Nanobody variants against a MarR family regulator

The nanobody covers a largely helical surface of a MarR family transcriptional regulator from Methanobrevibacter, where nonpolar side chains lie among charged ones. All structures and binding outcomes here are computed predictions, not laboratory measurements.

Target sequence: MVKMGVGEEKDIFDEMSLILLMYNISQNGIKFARLKSKELTNIRECYYLLKIYYSERELSQEDICDIFCQSKGTVAKTLRKLEDKGYIERIINKDNRRKYILKLTKKGDELIPVLKREADHWHNAVGLAEVSEETMDVIRTVARKSYNLVNE

Starting nanobody: QVQLVESGGGLVQAGGSLRLSCAASGRTVSRRPLGWFRRAPGKEREFVATISPKGDYTFYTDSVKGRFTISRDHAKNTVSLQMNSLRPEDTAVYYCAALPPLSFGFAANQVEYWGQGTRVTVSA

This is the structural model for those sequences.
């Protein structure tokens, strides 16, 4: 257990860089989800299901790659796990065999309220919902620069 | 565009009840989560409650759990907040809010459309 010191005492978080703090927040989100549900312990699985459900248009595997800034290999593995668990199905376009439309099964649809509740609980419990717009803008700027650096 | 109009605010004694209502209109309103935020004097807007587009999911801030109930009527395009066991610290201007289809934690900076607010005063 990490204790916040009284007065000027430092703890391990005081010594972390921003990137290590962000990594720790992300990893703790994954651990939190595991404590609440054994079926979906991968945060990518949770966010893919939520995005597919709430999207205003049909999404392909390529769309998931773009939306989440992830490689085809990573996305394919995650979608396969969701398919094997019975949460999604892929619809192959016979006119274009290289395109898949992703749809939630009934089992997938029924999981959505559970996933949303746990995600909202996490965000509120750790204060993510209260991060200022100014702080968010800084993080967005860093994210854009990091993306551009590795994709140019 | 989305329009939100709140009603039902007023003065009530501690321990009392009040029901807020929000008339929602606009092209995309039925696909959006709706919710309530409040602003106490001298403070920023804070999240109170939200309800999913289908009404099958609700979420509340800890300080109002068990006392407030959010509900949604798709036929009338309204969202309501039943506030029971009111406390002086619930005194605030209450705002109806419409959020993007997918958002998490319902932070005020994610709200796309605000109502004008309705004042709730809870006297000791």
């Amino acid at each position: 257990m990490v204790k916040m010191g009284v007065g000027e005492e430092k703890d391990i978080f005081d010594e972390m860089s921003l990137i290590l703090l962000m990594y720790n927040i992300s990893q703790n989100g994954i651990k939190f989800a595991r404590l609440k549900s054994k079926e979906l312990t991968n945060i990518r699985e949770c966010y893919y299901l939520l995005k597919i459900y709430y999207s205003e248009r049909e999404l392909s595997q390529e769309d998931i790659c773009d939306i989440f800034c992830q490689s085809k290999g990573t996305v394919a593995k995650t979608l396969r796990k969701l398919e094997d668990k019975g949460y999604i199905e892929r619809i192959i376009n016979k006119d274009n065999r290289r395109k898949y439309i992703l749809k939630l099964t009934k089992k997938g649809d029924e999981l959505i309220p559970v996933l949303k509740r746990e995600a909202d609980h996490w965000h509120n419990a750790v204060g993510l919902a209260e991060v200022s717009e100014e702080t968010m803008d800084v993080i967005r700027t860093v994210a854009r620069k990091s993306y551009n650096l590795v994709n140019e | 565009q989305v329009q939100l109009v709140e009603s039902g605010g007023g003065l009530v004694q501690a321990g009392g009840s009040l029901r807020l209502s929000c008339a929602a209109s606009g092209r995309t309103v039925s696909r959006r989560p709706l919710g309530w935020f409040r602003r106490a004097p001298g403070k920023e807007r804070e999240f109170v409650a939200t309800i999913s587009p289908k009404g099958d999911y609700t979420f509340y801030t800890d300080s109002v759990k068990g006392r407030f109930t959010i509900s949604r009527d798709h036929a009338k395009n309204t969202v309501s907040l039943q506030m029971n066991s009111l406390r002086p610290e619930d005194t605030a201007v209450y705002y109806c809010a419409a959020l993007p289809p997918l958002s998490f934690g319902f932070a005020a900076n994610q709200v796309e459309y605000w109502g004008q607010g309705t004042r709730v005063t809870v006297s000791a």

Numbering runs sequentially along each chain, not by an antibody scheme. Each trial modifies the working design, meaning the best so far, and is compared with it. Every replacement is in the binder.

1. In the starting binder, Tyr57 in CDR2 lies against target Lys116 and Arg117 and hydrogen-bonds to Asp120, while Phe106 and Ala107 in CDR3 touch target Asp120 and Ala129, respectively. Is predicted binding better after Tyr57→Asp + Phe106→His + Ala107→Tyr? Result: No, it is far worse. The variant cannot be placed reliably on the target. An aspartate near target Asp120 may be repelled, but the replacements cannot be judged separately.

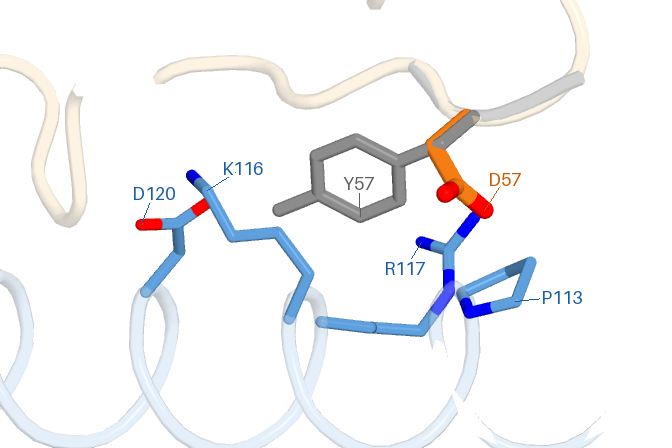
Tyr57→Asp on the earlier pose, with the old side chain gray, the new one orange, and target Pro113, Lys116, Arg117 and Asp120 blue. Here and below, any dashes link polar atoms that lie close in one sampled model; the description keeps to bonds found in a majority of the models.

2. Binder Tyr57 and Phe106 both meet target Asp120, and Pro101 in CDR3 grazes target Tyr54 and Glu56. What is the predicted effect of Tyr57→Phe + Pro101→Leu + Phe106→Val on binding? Result: Strongly negative, so the start remains the working design. No dependable pose emerges, leaving the lost hydroxyl, a looser loop and the lost aromatic ring all possible causes.

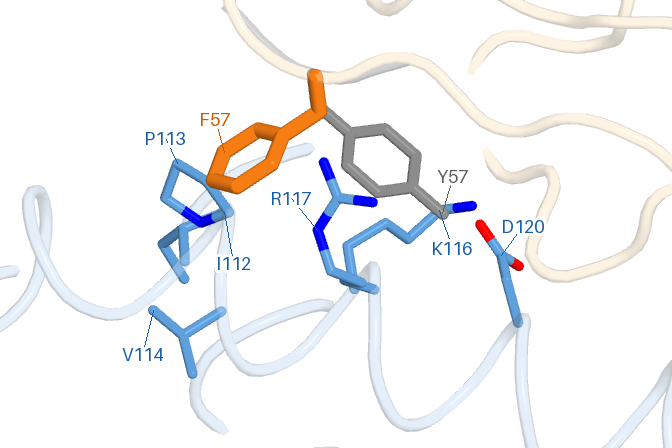
Tyr57→Phe on the earlier pose, near target Pro113, Lys116, Arg117 and Asp120.

3. Binder Pro33 in CDR1 has no lasting contact with the target. Would Pro33→Asp make the binder better? Result: Probably, yes, and it joins the working design. Asp33 rests against target Tyr54, hydrogen-bonds to it and forms a salt bridge with target Lys116, a likely source of the gain. The pose shifts: binder Ser30 and Ser52 gain hydrogen bonds to target Glu56 and Tyr53, binder Arg31 nears the like-charged target Lys51, and binder Tyr57 leaves its former partners.

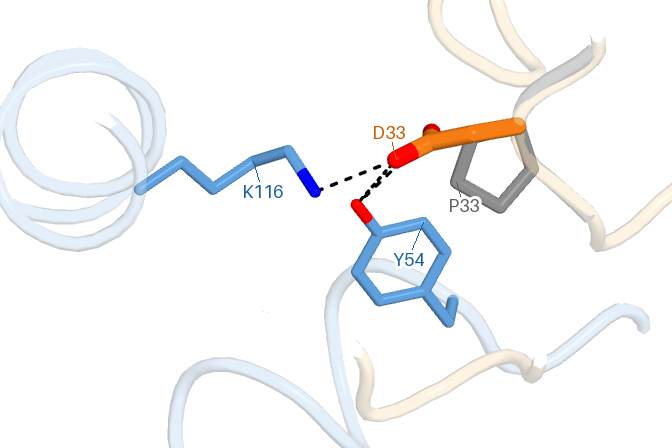
Pro33→Asp with target Tyr54 and Lys116, the old binder laid onto the new pose.

4. Binder Asp33 now links target Tyr54 and Lys116. Does Asp33→Thr improve complementarity at the interface? Result: No, predicted binding worsens sharply, and Asp33 stays. The variant's placement is uncertain. Threonine can hydrogen-bond but cannot form a salt bridge, which suggests that the negative charge matters here.

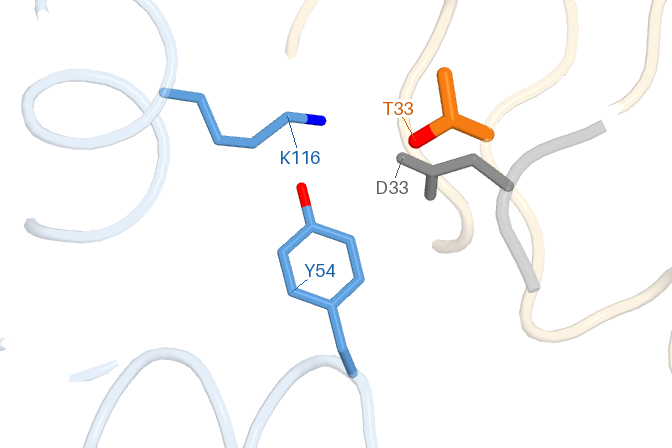
Asp33→Thr beside target Tyr54 and Lys116.

5. Binder Lys54 in CDR2 leans on target Tyr53 and forms a salt bridge with target Asp109. Is predicted binding better after Lys54→Asp? Result: No, it is much worse. No reliable complex emerges, plausibly because attraction to target Asp109 turns into repulsion.

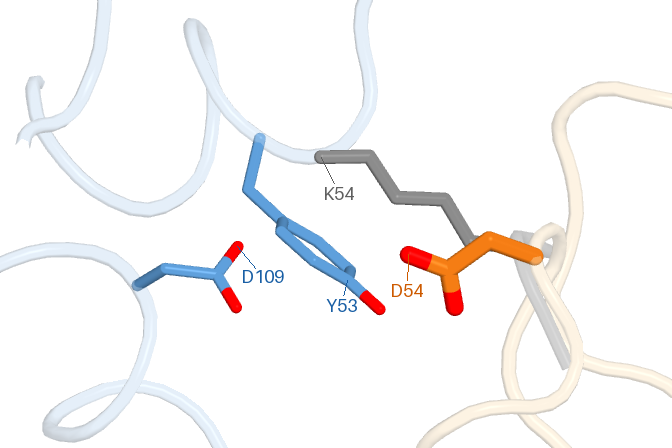
Lys54→Asp on the earlier pose, with target Tyr53 and Asp109.

6. Binder Tyr57 now touches target Tyr53 and Pro113 and hydrogen-bonds to the side chain and backbone of target Asp109. What is the predicted effect of Tyr57→Ile? Result: Neutral, and tyrosine stays. Isoleucine gives up the hydrogen bonds but fits against target Tyr53, Ile112 and Pro113, while binder Asn109 gains contact with target Ala129. Nonpolar packing may offset the lost bonds.

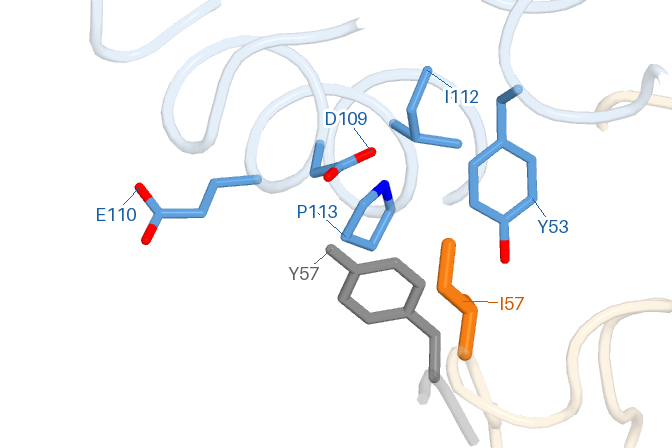
Tyr57→Ile among target Tyr53, Asp109, Ile112 and Pro113.

7. Binder Phe104 in CDR3 sits among target Cys46, Tyr47, Leu50, Leu115 and Ala119. Would Phe104→Lys make the binder better? Result: Probably not; it looks far worse. The variant has no trustworthy pose. This pocket is largely nonpolar, so burying a charge there probably costs hydration with little in return.

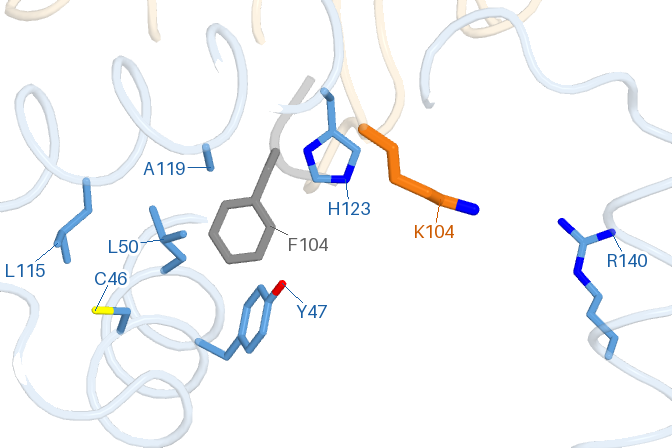
Phe104→Lys among target Cys46, Tyr47, Leu50, Leu115 and Ala119.

8. Binder Asp56 in CDR2 hydrogen-bonds to target Tyr53 but lies near the like-charged target Asp109. Does Asp56→Ile improve complementarity? Result: No, predicted binding worsens. Isoleucine makes no persistent target contact, so the hydrogen bond seems to be worth more than relief from the nearby charge.

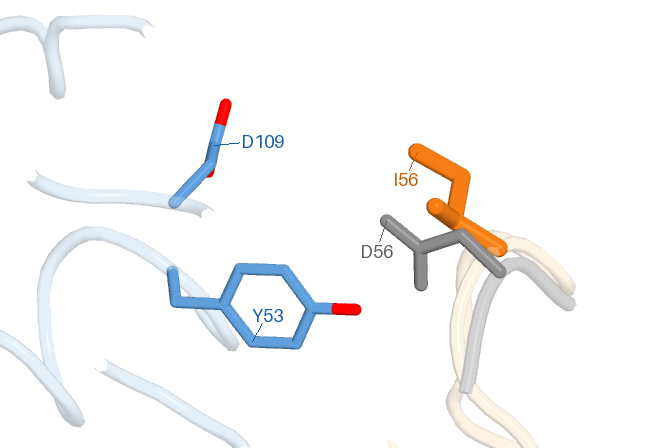
Asp56→Ile near target Tyr53 and Asp109.

9. Binder Asp56 bonds to target Tyr53, Pro101 rests on target Tyr54, and Gly105 in CDR3 skims target Asp120 and His123. Is predicted binding better after Asp56→Leu + Pro101→Ala + Gly105→Asp? Result: No, it is far worse. The binder cannot be positioned with confidence. Losing the Asp56 bond and crowding an acid against target Asp120 could both contribute, though neither is isolated here.

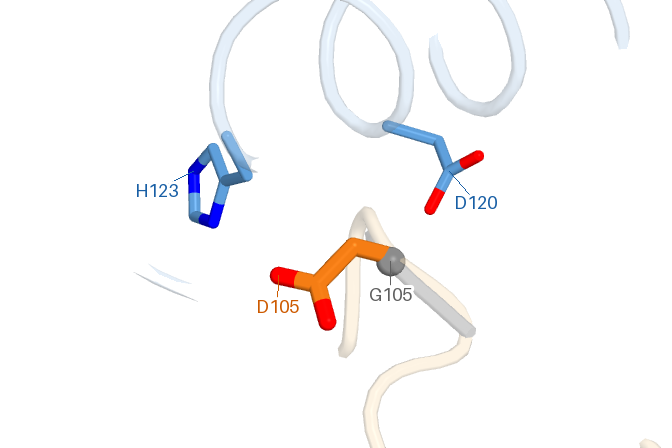
Gly105→Asp beside target Asp120 and His123.

10. Binder Pro100 in CDR3 has no consistent partner on the target. What is the predicted effect of Pro100→Arg on binding? Result: Positive, and it is carried forward. Arginine forms a salt bridge with target Glu133 and lies against target Arg140 despite their like charges. Binder Ser103 gains a hydrogen bond to target Lys116, while binder Ser30, Phe59 and Asn109 lose links to target Glu56, Lys116 and Arg140, respectively. The long side chain's new contacts may outweigh those losses.

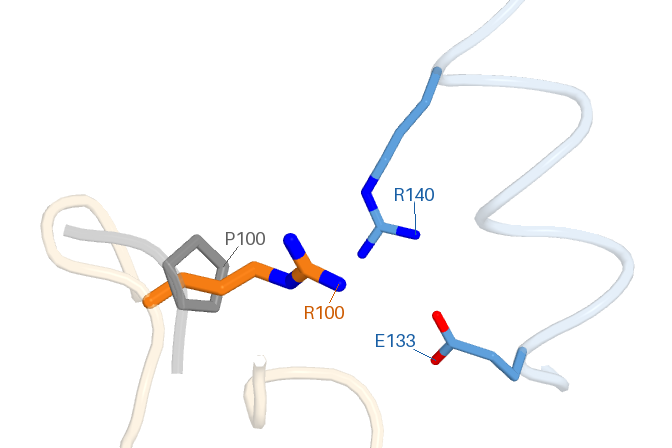
Pro100→Arg with target Glu133 and Arg140.

11. In CDR2, binder Ser52 brushes target Tyr53 and Lys54 pairs with target Asp109, while binder Phe104 contacts target Cys46, Leu50, Ala119 and His123. Would Ser52→Gly + Lys54→Gln + Phe104→Leu make the binder better? Result: Probably, yes, and all three enter the working design. Gly52 has no stable contact, Gln54 only grazes target Tyr53, and Leu104 keeps target Cys46, Leu50 and Ala119. Binder Tyr57 loses its bond to the target Asp109 backbone but gains one to target Tyr54, along with packing against Ile112 and Lys116. That resettling may explain the gain, though no single replacement can be credited. The Lys54 salt bridge appears dispensable in this setting.

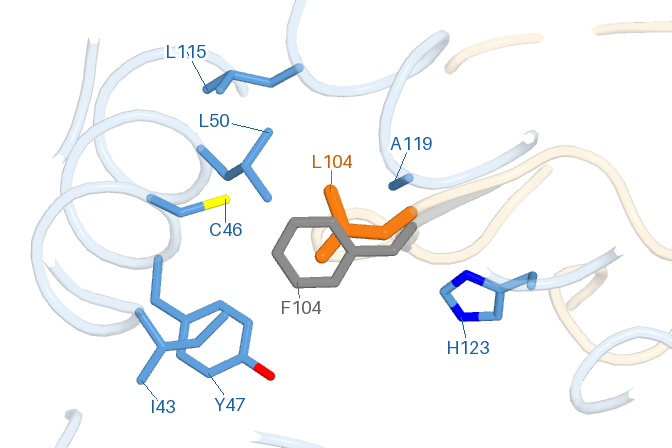
Phe104→Leu among target Cys46, Leu50, Ala119 and His123.

12. Binder Arg31 in CDR1 touches target Glu56, Tyr57 nestles among target Tyr53, Tyr54, Ile112, Pro113 and Lys116, and Phe59 in CDR2 covers target Pro113, Lys116 and Arg117. Does Arg31→Pro + Tyr57→Arg + Phe59→Leu improve complementarity? Result: No, predicted binding worsens greatly. Pro31 touches target Tyr54 and Glu56, and Arg57 touches target Pro113 and bonds to Asp109, including by a salt bridge. However, Leu59 loses contact and binder Asp56 loses its bond to target Tyr53. The new charge pair apparently cannot make up for the lost CDR2 contacts.

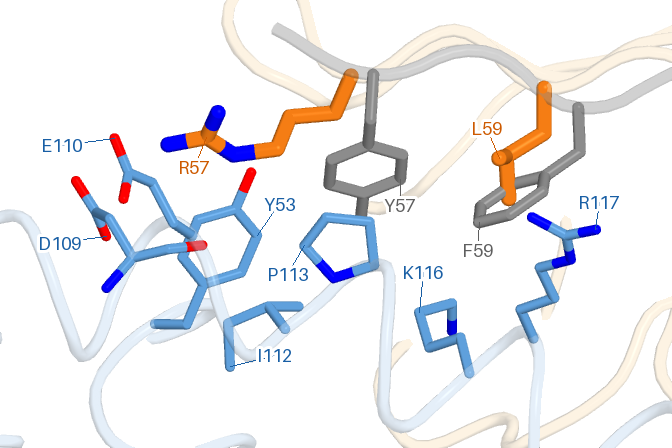
Tyr57→Arg + Phe59→Leu near target Tyr53, Asp109, Pro113, Lys116 and Arg117.

13. Binder Leu34 in CDR1 has no regular target contact, Pro101 brushes target Tyr54, and Phe106 lies on target Lys116 and Asp120, its backbone hydrogen-bonded to the latter. Is predicted binding better after Leu34→Met + Pro101→Leu + Phe106→Tyr? Result: No, it is worse. Contacts at the replaced positions are unchanged and offer no explanation. Elsewhere, binder Phe59 and Arg100 lose packing with target Lys116 and Arg140, so the effect may be indirect.

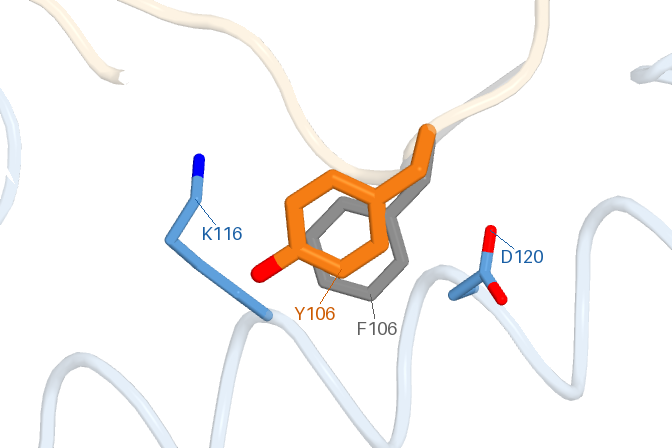
Phe106→Tyr beside target Lys116 and Asp120.

14. Binder Arg31 meets target Glu56, Pro101 skims target Tyr54, and Leu104 sits against target Cys46, Leu50 and Ala119. What is the predicted effect of Arg31→Thr + Pro101→Leu + Leu104→Phe? Result: Strongly negative. Thr31 keeps target Glu56 and bonds to the backbone of target Tyr54, which Leu101 only brushes. Phe104 trades target Cys46 for Tyr47 and His123, and binder Arg100 slips off target Arg140. Removing the proline or enlarging the pocket residue may disturb CDR3, but the contacts do not explain so large a drop.

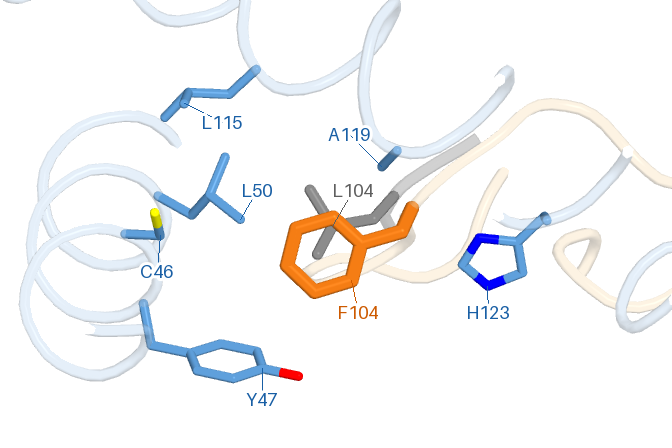
Leu104→Phe among target Cys46, Tyr47, Leu50, Ala119 and His123.

15. Binder Phe59 spans target Pro113, Lys116 and Arg117. Would Phe59→Ser make the binder better? Result: Probably not; it looks worse. Serine holds no target contact, binder Tyr57 loses target Tyr53 and Ile112, and binder Arg100 loses packing with target Arg140. The ring probably suits the proline and the hydrocarbon stems of the basic residues, and may also support Tyr57.

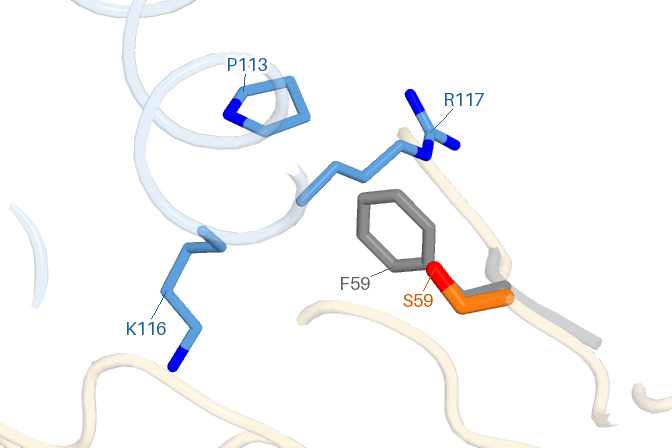
Phe59→Ser near target Pro113, Lys116 and Arg117.

16. Binder Ser103 in CDR3 hydrogen-bonds to target Lys116 through both backbone and side chain, Phe106 lies on target Lys116 and Asp120, and Ala107 touches target Ala129. Does Ser103→Thr + Phe106→Tyr + Ala107→Val improve complementarity? Result: No, predicted binding is far worse. Thr103 keeps only the backbone bond, Tyr106 and Val107 retain the earlier contacts, and binder Tyr57 loses target Ile112. The missing bond and the added bulk may both count.

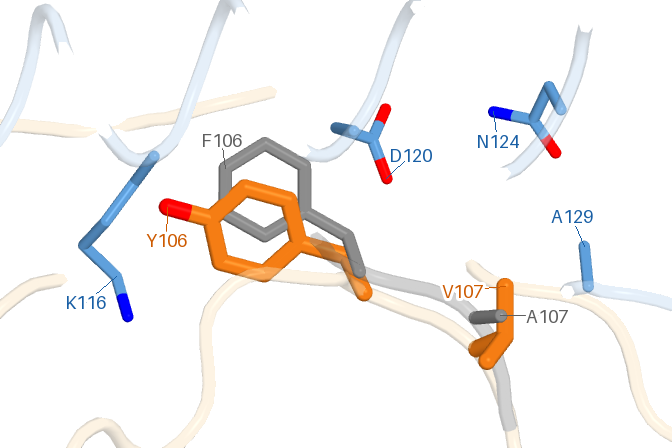
Phe106→Tyr + Ala107→Val with target Lys116, Asp120, Asn124 and Ala129.

17. Binder Arg27 in CDR1 just reaches target Glu56, Leu104 occupies the nonpolar pocket, and Phe106 covers target Lys116 and Asp120. Is predicted binding better after Arg27→Lys + Leu104→Ile + Phe106→Tyr? Result: No, it is much worse. Lys27 and Tyr106 keep the same partners, while Ile104 exchanges target Cys46 for His123. Binder Arg31 gains a bond to the target Ser55 backbone, and binder Tyr57 loses target Lys116. Isoleucine's branching may fit the pocket poorly, but every variant with Tyr106 also fares worse, so the cause is unresolved.

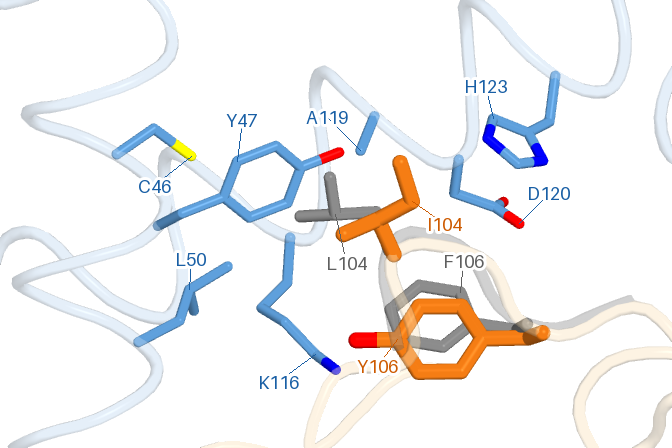
Leu104→Ile + Phe106→Tyr among target Cys46, Leu50, Lys116, Ala119, Asp120 and His123.

18. Binder Arg31 rests against target Glu56, in a loop. What is the predicted effect of Arg31→Gln? Result: Neutral, and the working design keeps arginine. Glutamine makes the same contact, although binder Arg100 loses packing with target Arg140. A positive charge at binder position 31 seems unnecessary.

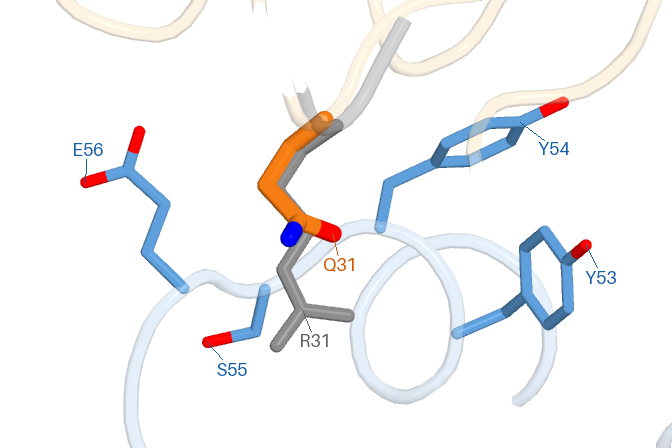
Arg31→Gln beside target Tyr53, Tyr54, Ser55 and Glu56.

The best design overall comes from trial 11 and carries Pro33→Asp + Ser52→Gly + Lys54→Gln + Pro100→Arg + Phe104→Leu. It is predicted to bind far better than the start, with a confidently modelled interface.

Final nanobody: QVQLVESGGGLVQAGGSLRLSCAASGRTVSRRDLGWFRRAPGKEREFVATIGPQGDYTFYTDSVKGRFTISRDHAKNTVSLQMNSLRPEDTAVYYCAALRPLSLGFAANQVEYWGQGTRVTVSA

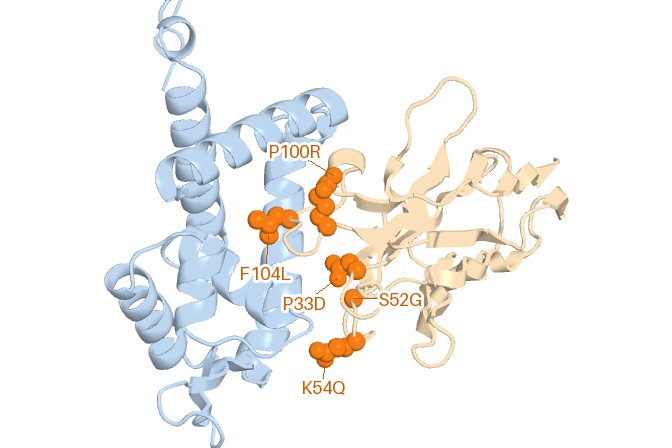
The whole final complex, with the target pale blue, the binder pale orange and side chains that differ from the start as orange spheres.

What does this target want from a binder? The predictions favor a design that surrounds target Lys116, with aspartate at binder position 33 for a salt bridge, serine at 103 for hydrogen bonds, and phenylalanines at 59 and 106 for packing. The pocket formed by target Cys46, Leu50 and Ala119 suits a nonpolar residue at binder position 104. The best design has leucine there, though its advantage over phenylalanine is never isolated.

Around this center, they favor binder Asp56 bonded to target Tyr53, tyrosine or isoleucine at binder position 57, and arginine at 100. That arginine lies against target Arg140 in the final model, although its earlier salt bridge to Glu133 is not evident there. Binder Leu102, against target Leu50, Lys51 and Phe68, and binder Asn109, bonded to the target backbone at Leu128, Ala129 and Val131, also carry the interface but are never varied.

The predictions argue against threonine at binder position 33, aspartate at 54, isoleucine at 56, serine at 59 and lysine at 104. They also suggest caution in replacing binder Pro101, Ser103, Gly105, Phe106 or Ala107, though that evidence comes only from combined replacements.